The target was a Rieske (2Fe-2S) protein from a Planctomycetota bacterium, a member of a family of iron-sulfur proteins known for electron transfer. Its binding site was made largely of loops and strands, which presented exposed backbone, hydrophobic side chains and several acidic groups.

The target sequence was: MSSELQPDTESGTRWTPLVPLADLPTDGEGRTVELNGFRLAVFHLDGEVRVVDDECPHAGASLGAGICVSGEVTCPWHGWHFRLSDGENTDGLPERVAVYAARVSAEGIVEAVLG

The starting design, a helical minibinder of 67 residues, was: QSVRRTAEVLDSMVSHGESEGDSAAEIIQAIERSFARVRAAGLSNYAEVAAVFDRFLAELERKRARQ

A model of the two together, with the target as the first chain:
Amino acid sequence: MSSELQPDTESGTRWTPLVPLADLPTDGEGRTVELNGFRLAVFHLDGEVRVVDDECPHAGASLGAGICVSGEVTCPWHGWHFRLSDGENTDGLPERVAVYAARVSAEGIVEAVLG
Amino acid sequence: QSVRRTAEVLDSMVSHGESEGDSAAEIIQAIERSFARVRAAGLSNYAEVAAVFDRFLAELERKRARQ
């Protein structure tokens, strides 16, 4: 398996462009973005952007194909819920999803800290 | 929220549950658990989501009754 070797990467403030904000639905529908070996689910809801791993830790379904209601994504296979702000399973189960710091640039691009 | 995406999620849950050999009752319970928050919230902007959910459950019950 190929790995990313980044021994000289400085702090975690490197912002990677993902997708224009204008390309995101605002109704709880997400987008899957693949970039630099990451598969990510990107959401824009209630004026906030959220970026998490796309792969549900239960069985590998795409969270970008799910729906977000009240800051939680519902996985499209078994209906598990994850809070997008911190990745916690909100059904009381121990599995989590990774959450990436996200922002919108002055140019209207969703960016995330991936590495 | 998006009625189309909600219907797609419901379809996905059914298709995946059937591929795993789950009974209709098990699939219905998983769907009910997943969307209970939409129903409990009583949000008017989610009325369309609740309606899709209710129609979908009725269709599953009808299919089950034919088996």

All structures and outcomes described here were predicted by computation, and none was tested in the laboratory.

In the starting model, the binder's N-terminal loop lay against target Asp27, while binder Arg4 and Arg5 formed salt bridges with target Glu29. Helix 1 continued across target Gly66, Ile67 and Pro76 to Trp77 and His78. From helix 2, binder Arg37 reached target Glu72 and Thr90, and from helix 3, binder Tyr46 rested on target Val69. Each trial was compared with its parent, the best design up to that point.

Once E59D was in the sequence, in trial 1, predicted affinity was essentially unchanged. Neither glutamate nor the shorter aspartate made a lasting target contact from this helix 3 position, and the mutation was not kept.

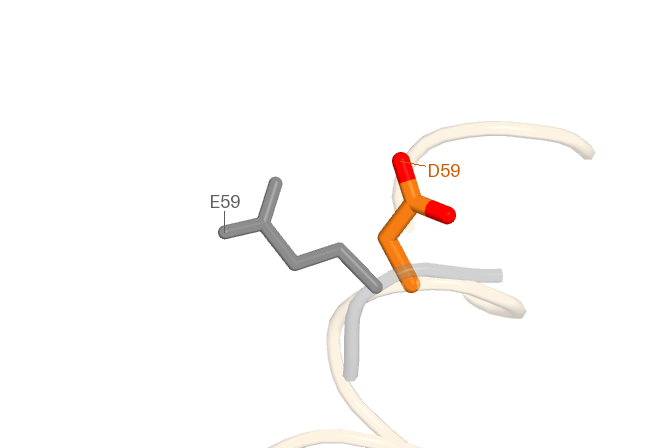
E59D, with no target residue near enough to draw; close-ups show the old side chain in gray, the new one in orange and target residues in blue. The close-ups each come from a single predicted structure, whose polar contacts are dashed; a bond that most other predictions lack is treated as absent in the text.

For the S2L variant of trial 2, the computed verdict was a roughly equivalent binder. Binder Ser2, in the N-terminal loop, had shared a backbone hydrogen bond with target Asp27. The leucine variant could not be placed reliably, leaving the fate of that bond unknown, and the parent was retained.

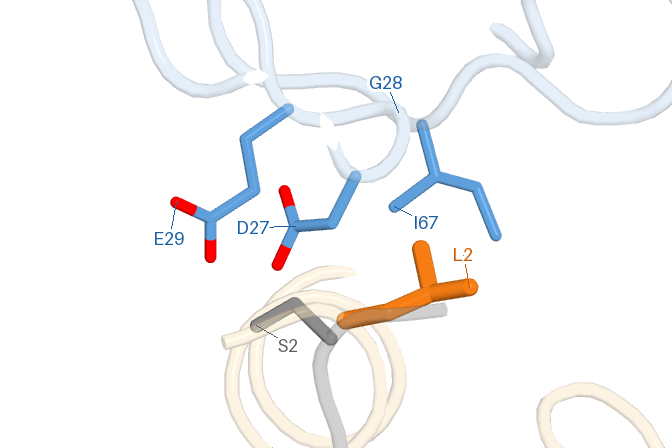
S2L beside target Asp27, Gly28, Glu29 and Ile67.

Bearing R5Y+R37Q, the binder of trial 3 was predicted to bind less strongly. Binder Arg5 had paired with target Glu29 and hydrogen-bonded to the backbone of Gly64, Ala65 and Gly66, while binder Arg37 had paired with target Glu72. Removing positive charge opposite an acidic surface was a plausible cause, but the pose was uncertain and the mutations could not be separated.

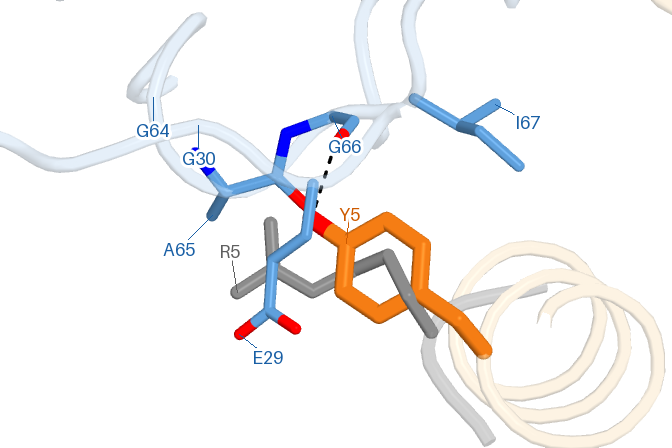
R5Y with target Glu29 and the stretch from Gly64 to Ile67.

In trial 4, the modelled effect of R37K on binding was neutral, and the parent stood. Lysine kept the salt bridge to target Glu72 but gave up arginine's hydrogen bonds and packing with target Thr90. Those additional contacts therefore appeared dispensable while the charge remained.

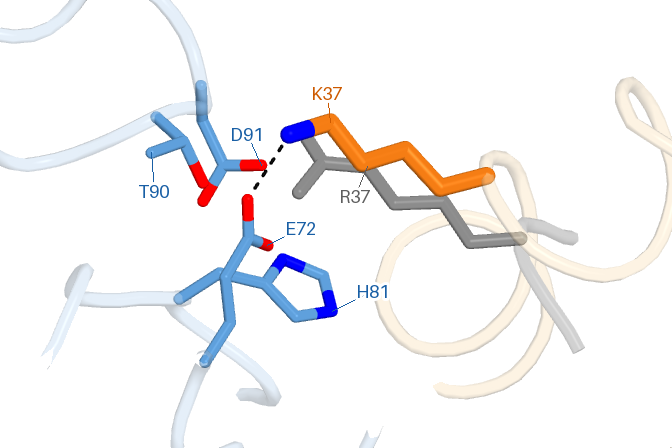
R37K among target Glu72, His81, Thr90 and Asp91.

When edited by R5M+S34R in trial 5, the binder was expected to bind less strongly. Methionine could supply neither the charge nor the side-chain hydrogen bonds of binder Arg5. On helix 2, a bulky arginine replaced a serine that had only grazed target Thr74, Gly79 and His81, and might have crowded them. With no dependable pose, neither explanation could be confirmed.

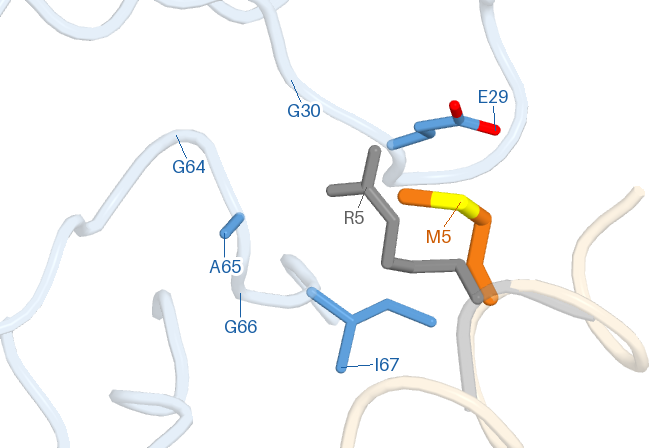
R5M laid onto the parent's pose, with target Glu29 and Gly64 to Ile67.

With Y46D in place in trial 6, predicted affinity stayed about level, and the mutation was set aside. Aspartate lost the tyrosine's contact with target Val69, and the salt bridge from binder Arg4 to target Glu29 also disappeared. The packing from helix 3 seemed to contribute little.

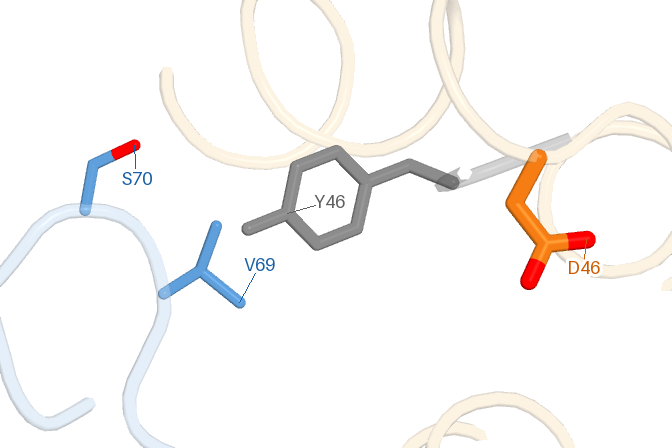
Y46D near target Val69 and Ser70.

The prediction for H16D, in trial 7, was an impaired binder. Binder His16, on helix 1, had lain against target Trp77 and His78. The variant's placement was unresolved, but a short, charged carboxylate was probably a poor substitute for a ring beside these aromatic side chains.

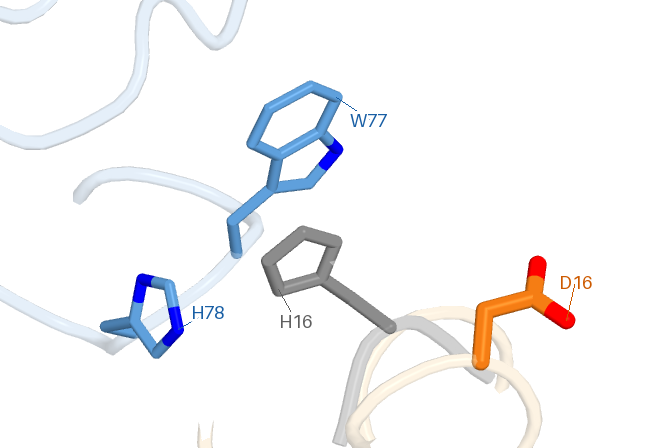
H16D laid onto the parent's pose, beside target Trp77 and His78.

Carrying R66Q, the binder of trial 8 was predicted to bind far more strongly, and it became the parent. Neither residue at this helix 3 position engaged the target steadily. Elsewhere, binder Ser34 and Arg37 gained hydrogen bonds to target His81, while binder Tyr46 left target Val69. This suggested a shift in seating that favored helix 2, although the contacts did not reveal how the mutation produced it.

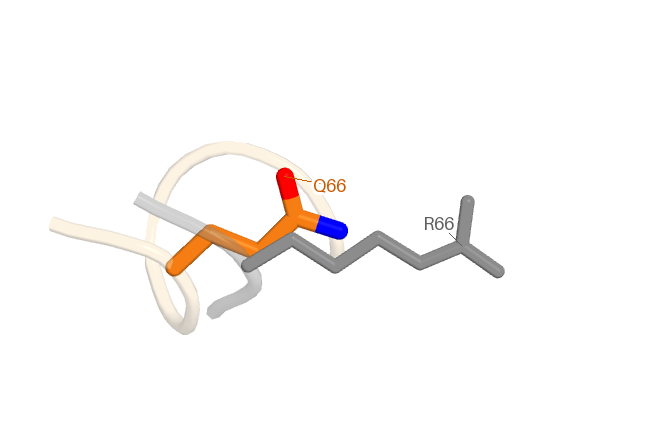
R66Q, with the old binder laid onto the new pose and no target residue near enough to draw.

The computed effect of F56H in trial 9 was strongly positive, and it was carried forward with R66Q. A more polar ring replaced phenylalanine on helix 3, again without a persistent target contact. Binder Gln1 came to rest on target Ile67, binder Arg5 approached the like-charged target Arg31, and binder Arg37 lost its hydrogen bond to target His81. These mixed changes did not explain so large a gain.

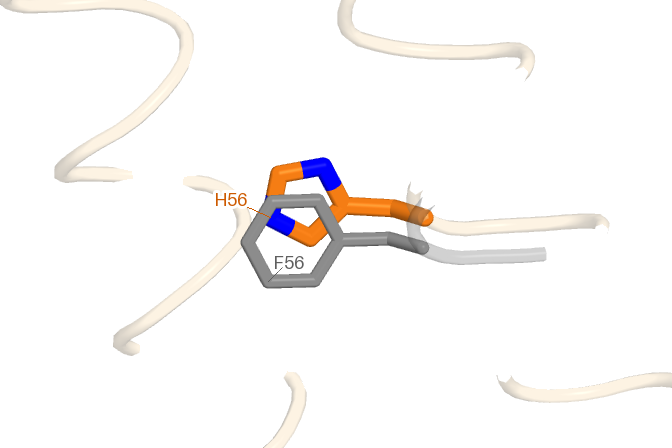
F56H, with no target residue within drawing distance.

Edited by S2E in trial 10, the binder was expected to bind far less strongly. Serine had nestled against target Asp27 with a backbone hydrogen bond, whereas glutamate merely brushed target Ile67. Binder Gln1 moved onto target Asp27, losing its packing on Ile67 and its hydrogen bond to the Cys68 backbone. Repulsion from target Asp27 and Glu29 probably displaced the binder's loop.

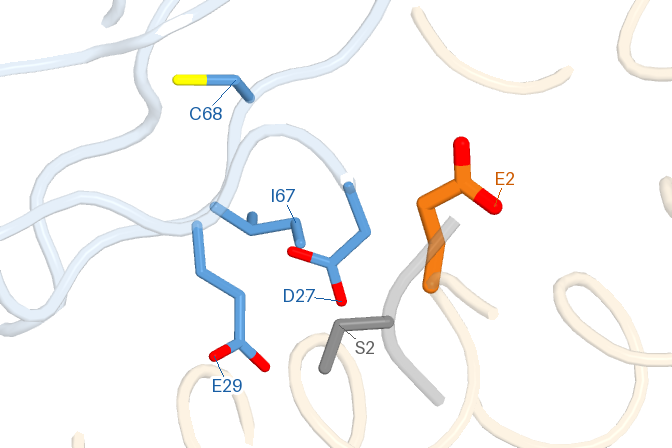
S2E with target Asp27, Glu29, Ile67 and Cys68.

Once H16L+S34N was introduced in trial 11, predicted affinity fell sharply. Binder Leu16 still lay on target Trp77 and His78, and binder Asn34 kept the hydrogen bond to target His81 while adding contacts with Thr74. However, the backbone hydrogen bond between binder Met13 and target Pro76 was lost. Poorer seating of helix 1 may have outweighed the local gains, though neither mutation could be blamed individually.

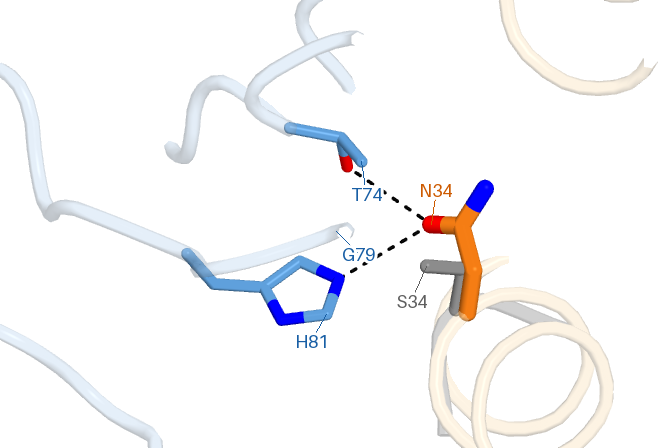
S34N beside target Thr74, Gly79 and His81.

For Q1H+A41N, in trial 12, the modelled verdict was a weaker binder. Binder His1 touched target Ile67 and Val69 but lacked glutamine's hydrogen bond to the Cys68 backbone. On helix 2, binder Asn41 settled against target Val69 and Ser70, which alanine had scarcely reached, and hydrogen-bonded to Ser70. The lost backbone bond or the cost of burying a polar amide might have offset the added packing.

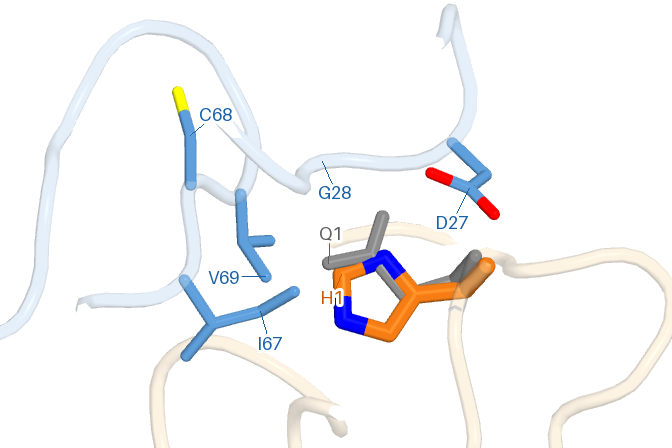
Q1H near target Asp27, Ile67, Cys68 and Val69.

Bearing E59D, now alongside F56H and R66Q, the binder of trial 13 had about the same predicted affinity as its parent. Binder position 59 again made no stable target contact in either form, and the mutation was not adopted.

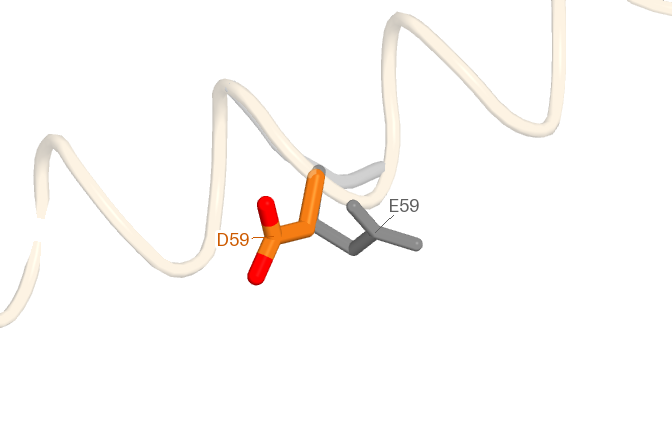
E59D, with no target residue close enough to show.

In trial 14, the predicted effect of R5P was neutral, leaving the parent in place. Proline still touched target Glu29 and Ile67 but lost the salt bridge and the hydrogen bonds to the target backbone from Gly64 to Gly66. Proline is often tolerated near the start of a helix, and relief of repulsion from target Arg31 may have compensated. Binder Arg5 was thus apparently replaceable, which cautioned against attributing trials 3 and 5 to its loss alone.

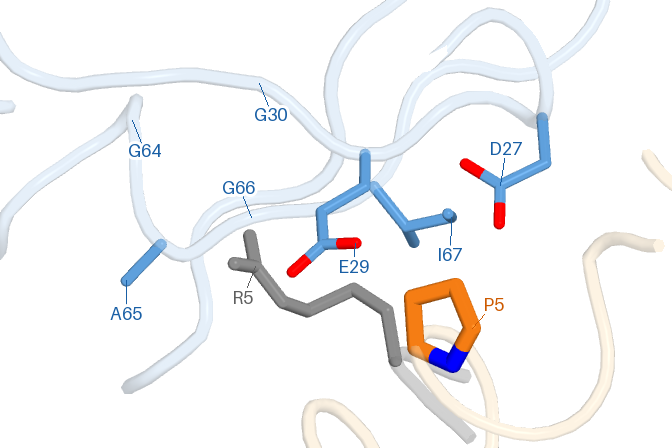
R5P with target Asp27, Glu29 and Gly64 to Ile67.

When altered by M13Q in trial 15, the binder was predicted to bind much less strongly. Methionine, midway along helix 1, had rested on target Gly79. Glutamine kept the backbone hydrogen bond to target Pro76 but leaned on Pro76 and Trp77 instead. Although new contacts formed elsewhere, binder Gln1 and Ser2 lost their bonds to the backbone of target Cys68 and Asp27. A polar amide probably suited this spot less well than a nonpolar side chain and shifted the helix.

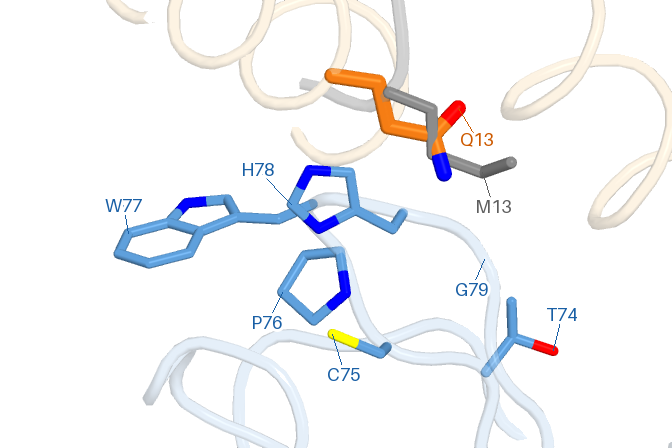
M13Q against the target segment from Thr74 to Gly79.

With Q29P+E59D in the sequence in trial 16, predicted affinity was higher, and both mutations passed into the new parent. Neither binder position, on helices 2 and 3 respectively, held a target contact before or after. Because E59D alone had been neutral on the same parent, the gain presumably required the proline, alone or in combination. The contacts offered no mechanism.

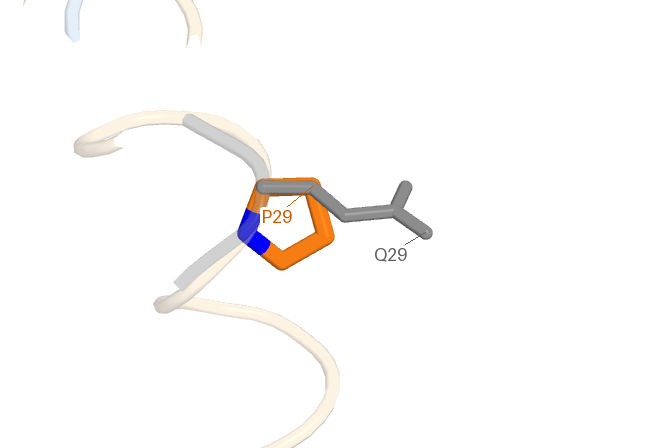
Q29P, with no target residue near enough to appear.

The computed verdict on R4M, in trial 17, was an impaired binder. Arginine at the start of helix 1 had formed a salt bridge with target Glu29, whereas methionine found no lasting partner. Binder Met13 also lost its packing on target Pro76. New hydrogen bonds from the binder's N-terminal loop to target Asp27 and Glu29 apparently did not make up for these losses.

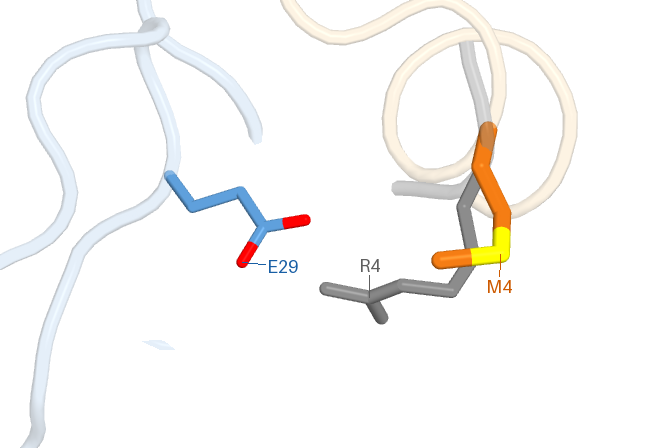
R4M beside target Glu29.

Carrying E20T, the binder of trial 18 was modelled as binding with much the same strength, and the parent was kept. Glutamate on helix 1 had touched and hydrogen-bonded to target His78, which the shorter threonine no longer engaged. That interaction seemed to add little, perhaps because water competed for it.

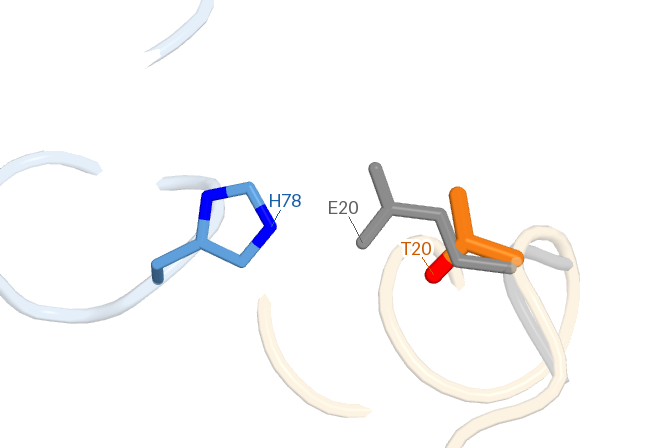
E20T near target His78.

In trial 19, the predicted effect of S2E+S34T was strongly negative. Binder Thr34 preserved the hydrogen bond to target His81. Binder Glu2 lay against target Asp27 and Ile67 without serine's backbone bond, while binder Gln1 lost its bond to target Cys68 and binder Arg4 its salt bridge to target Glu29. The resemblance to trial 10 implicated the glutamate, although a contribution from S34T could not be excluded.

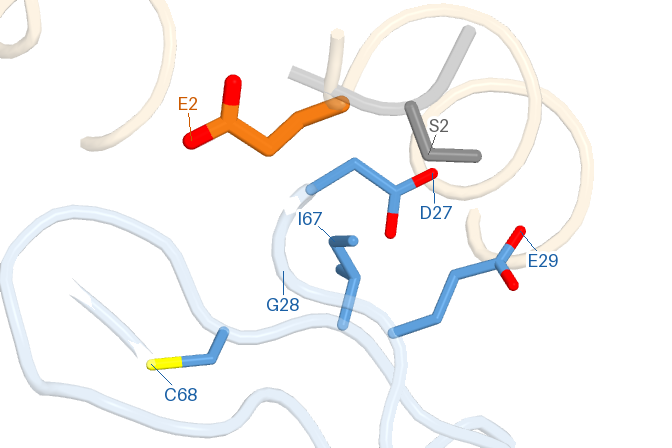
S2E among target Asp27, Gly28, Glu29, Ile67 and Cys68.

The best design overall was that of trial 16, Q29P+F56H+E59D+R66Q, which had a confidently modelled interface and was predicted to bind far better than the starting design.

Its sequence was: QSVRRTAEVLDSMVSHGESEGDSAAEIIPAIERSFARVRAAGLSNYAEVAAVFDRHLADLERKRAQQ

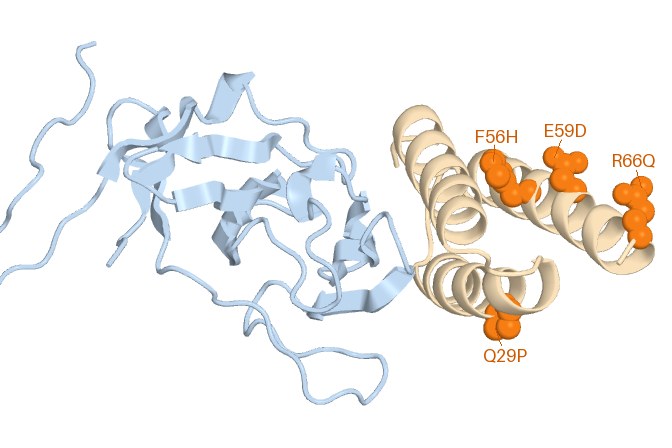
The final complex, with the target in pale blue, the binder in pale orange and the side chains of Q29P+F56H+E59D+R66Q as orange spheres.

Taken together, the predictions favored an interface carried by the binder's N-terminal loop and helix 1, with support from helix 2. At the N terminus they favored Gln1 and Ser2 bonded to the backbone of target Cys68 and Asp27, and a positive side chain at position 4 facing target Glu29. Binder Val9 and Ser12, never varied, lay on target Pro76, and nonpolar Met13 and the His16 ring were preferred along the target loop from Pro76 to Gly79. On helix 2, a small Ser34 bonded to target His81 was never bettered, and either arginine or lysine served at position 37 opposite target Glu72. Binder positions 5, 20 and 46 each tolerated a substitution that removed contacts, while every retained mutation lay outside the direct interface, so the binder's framework also merited variation. The predictions argued against acidic residues at binder positions 2 and 16, a polar amide at position 13, and removal of the positive charge at position 4.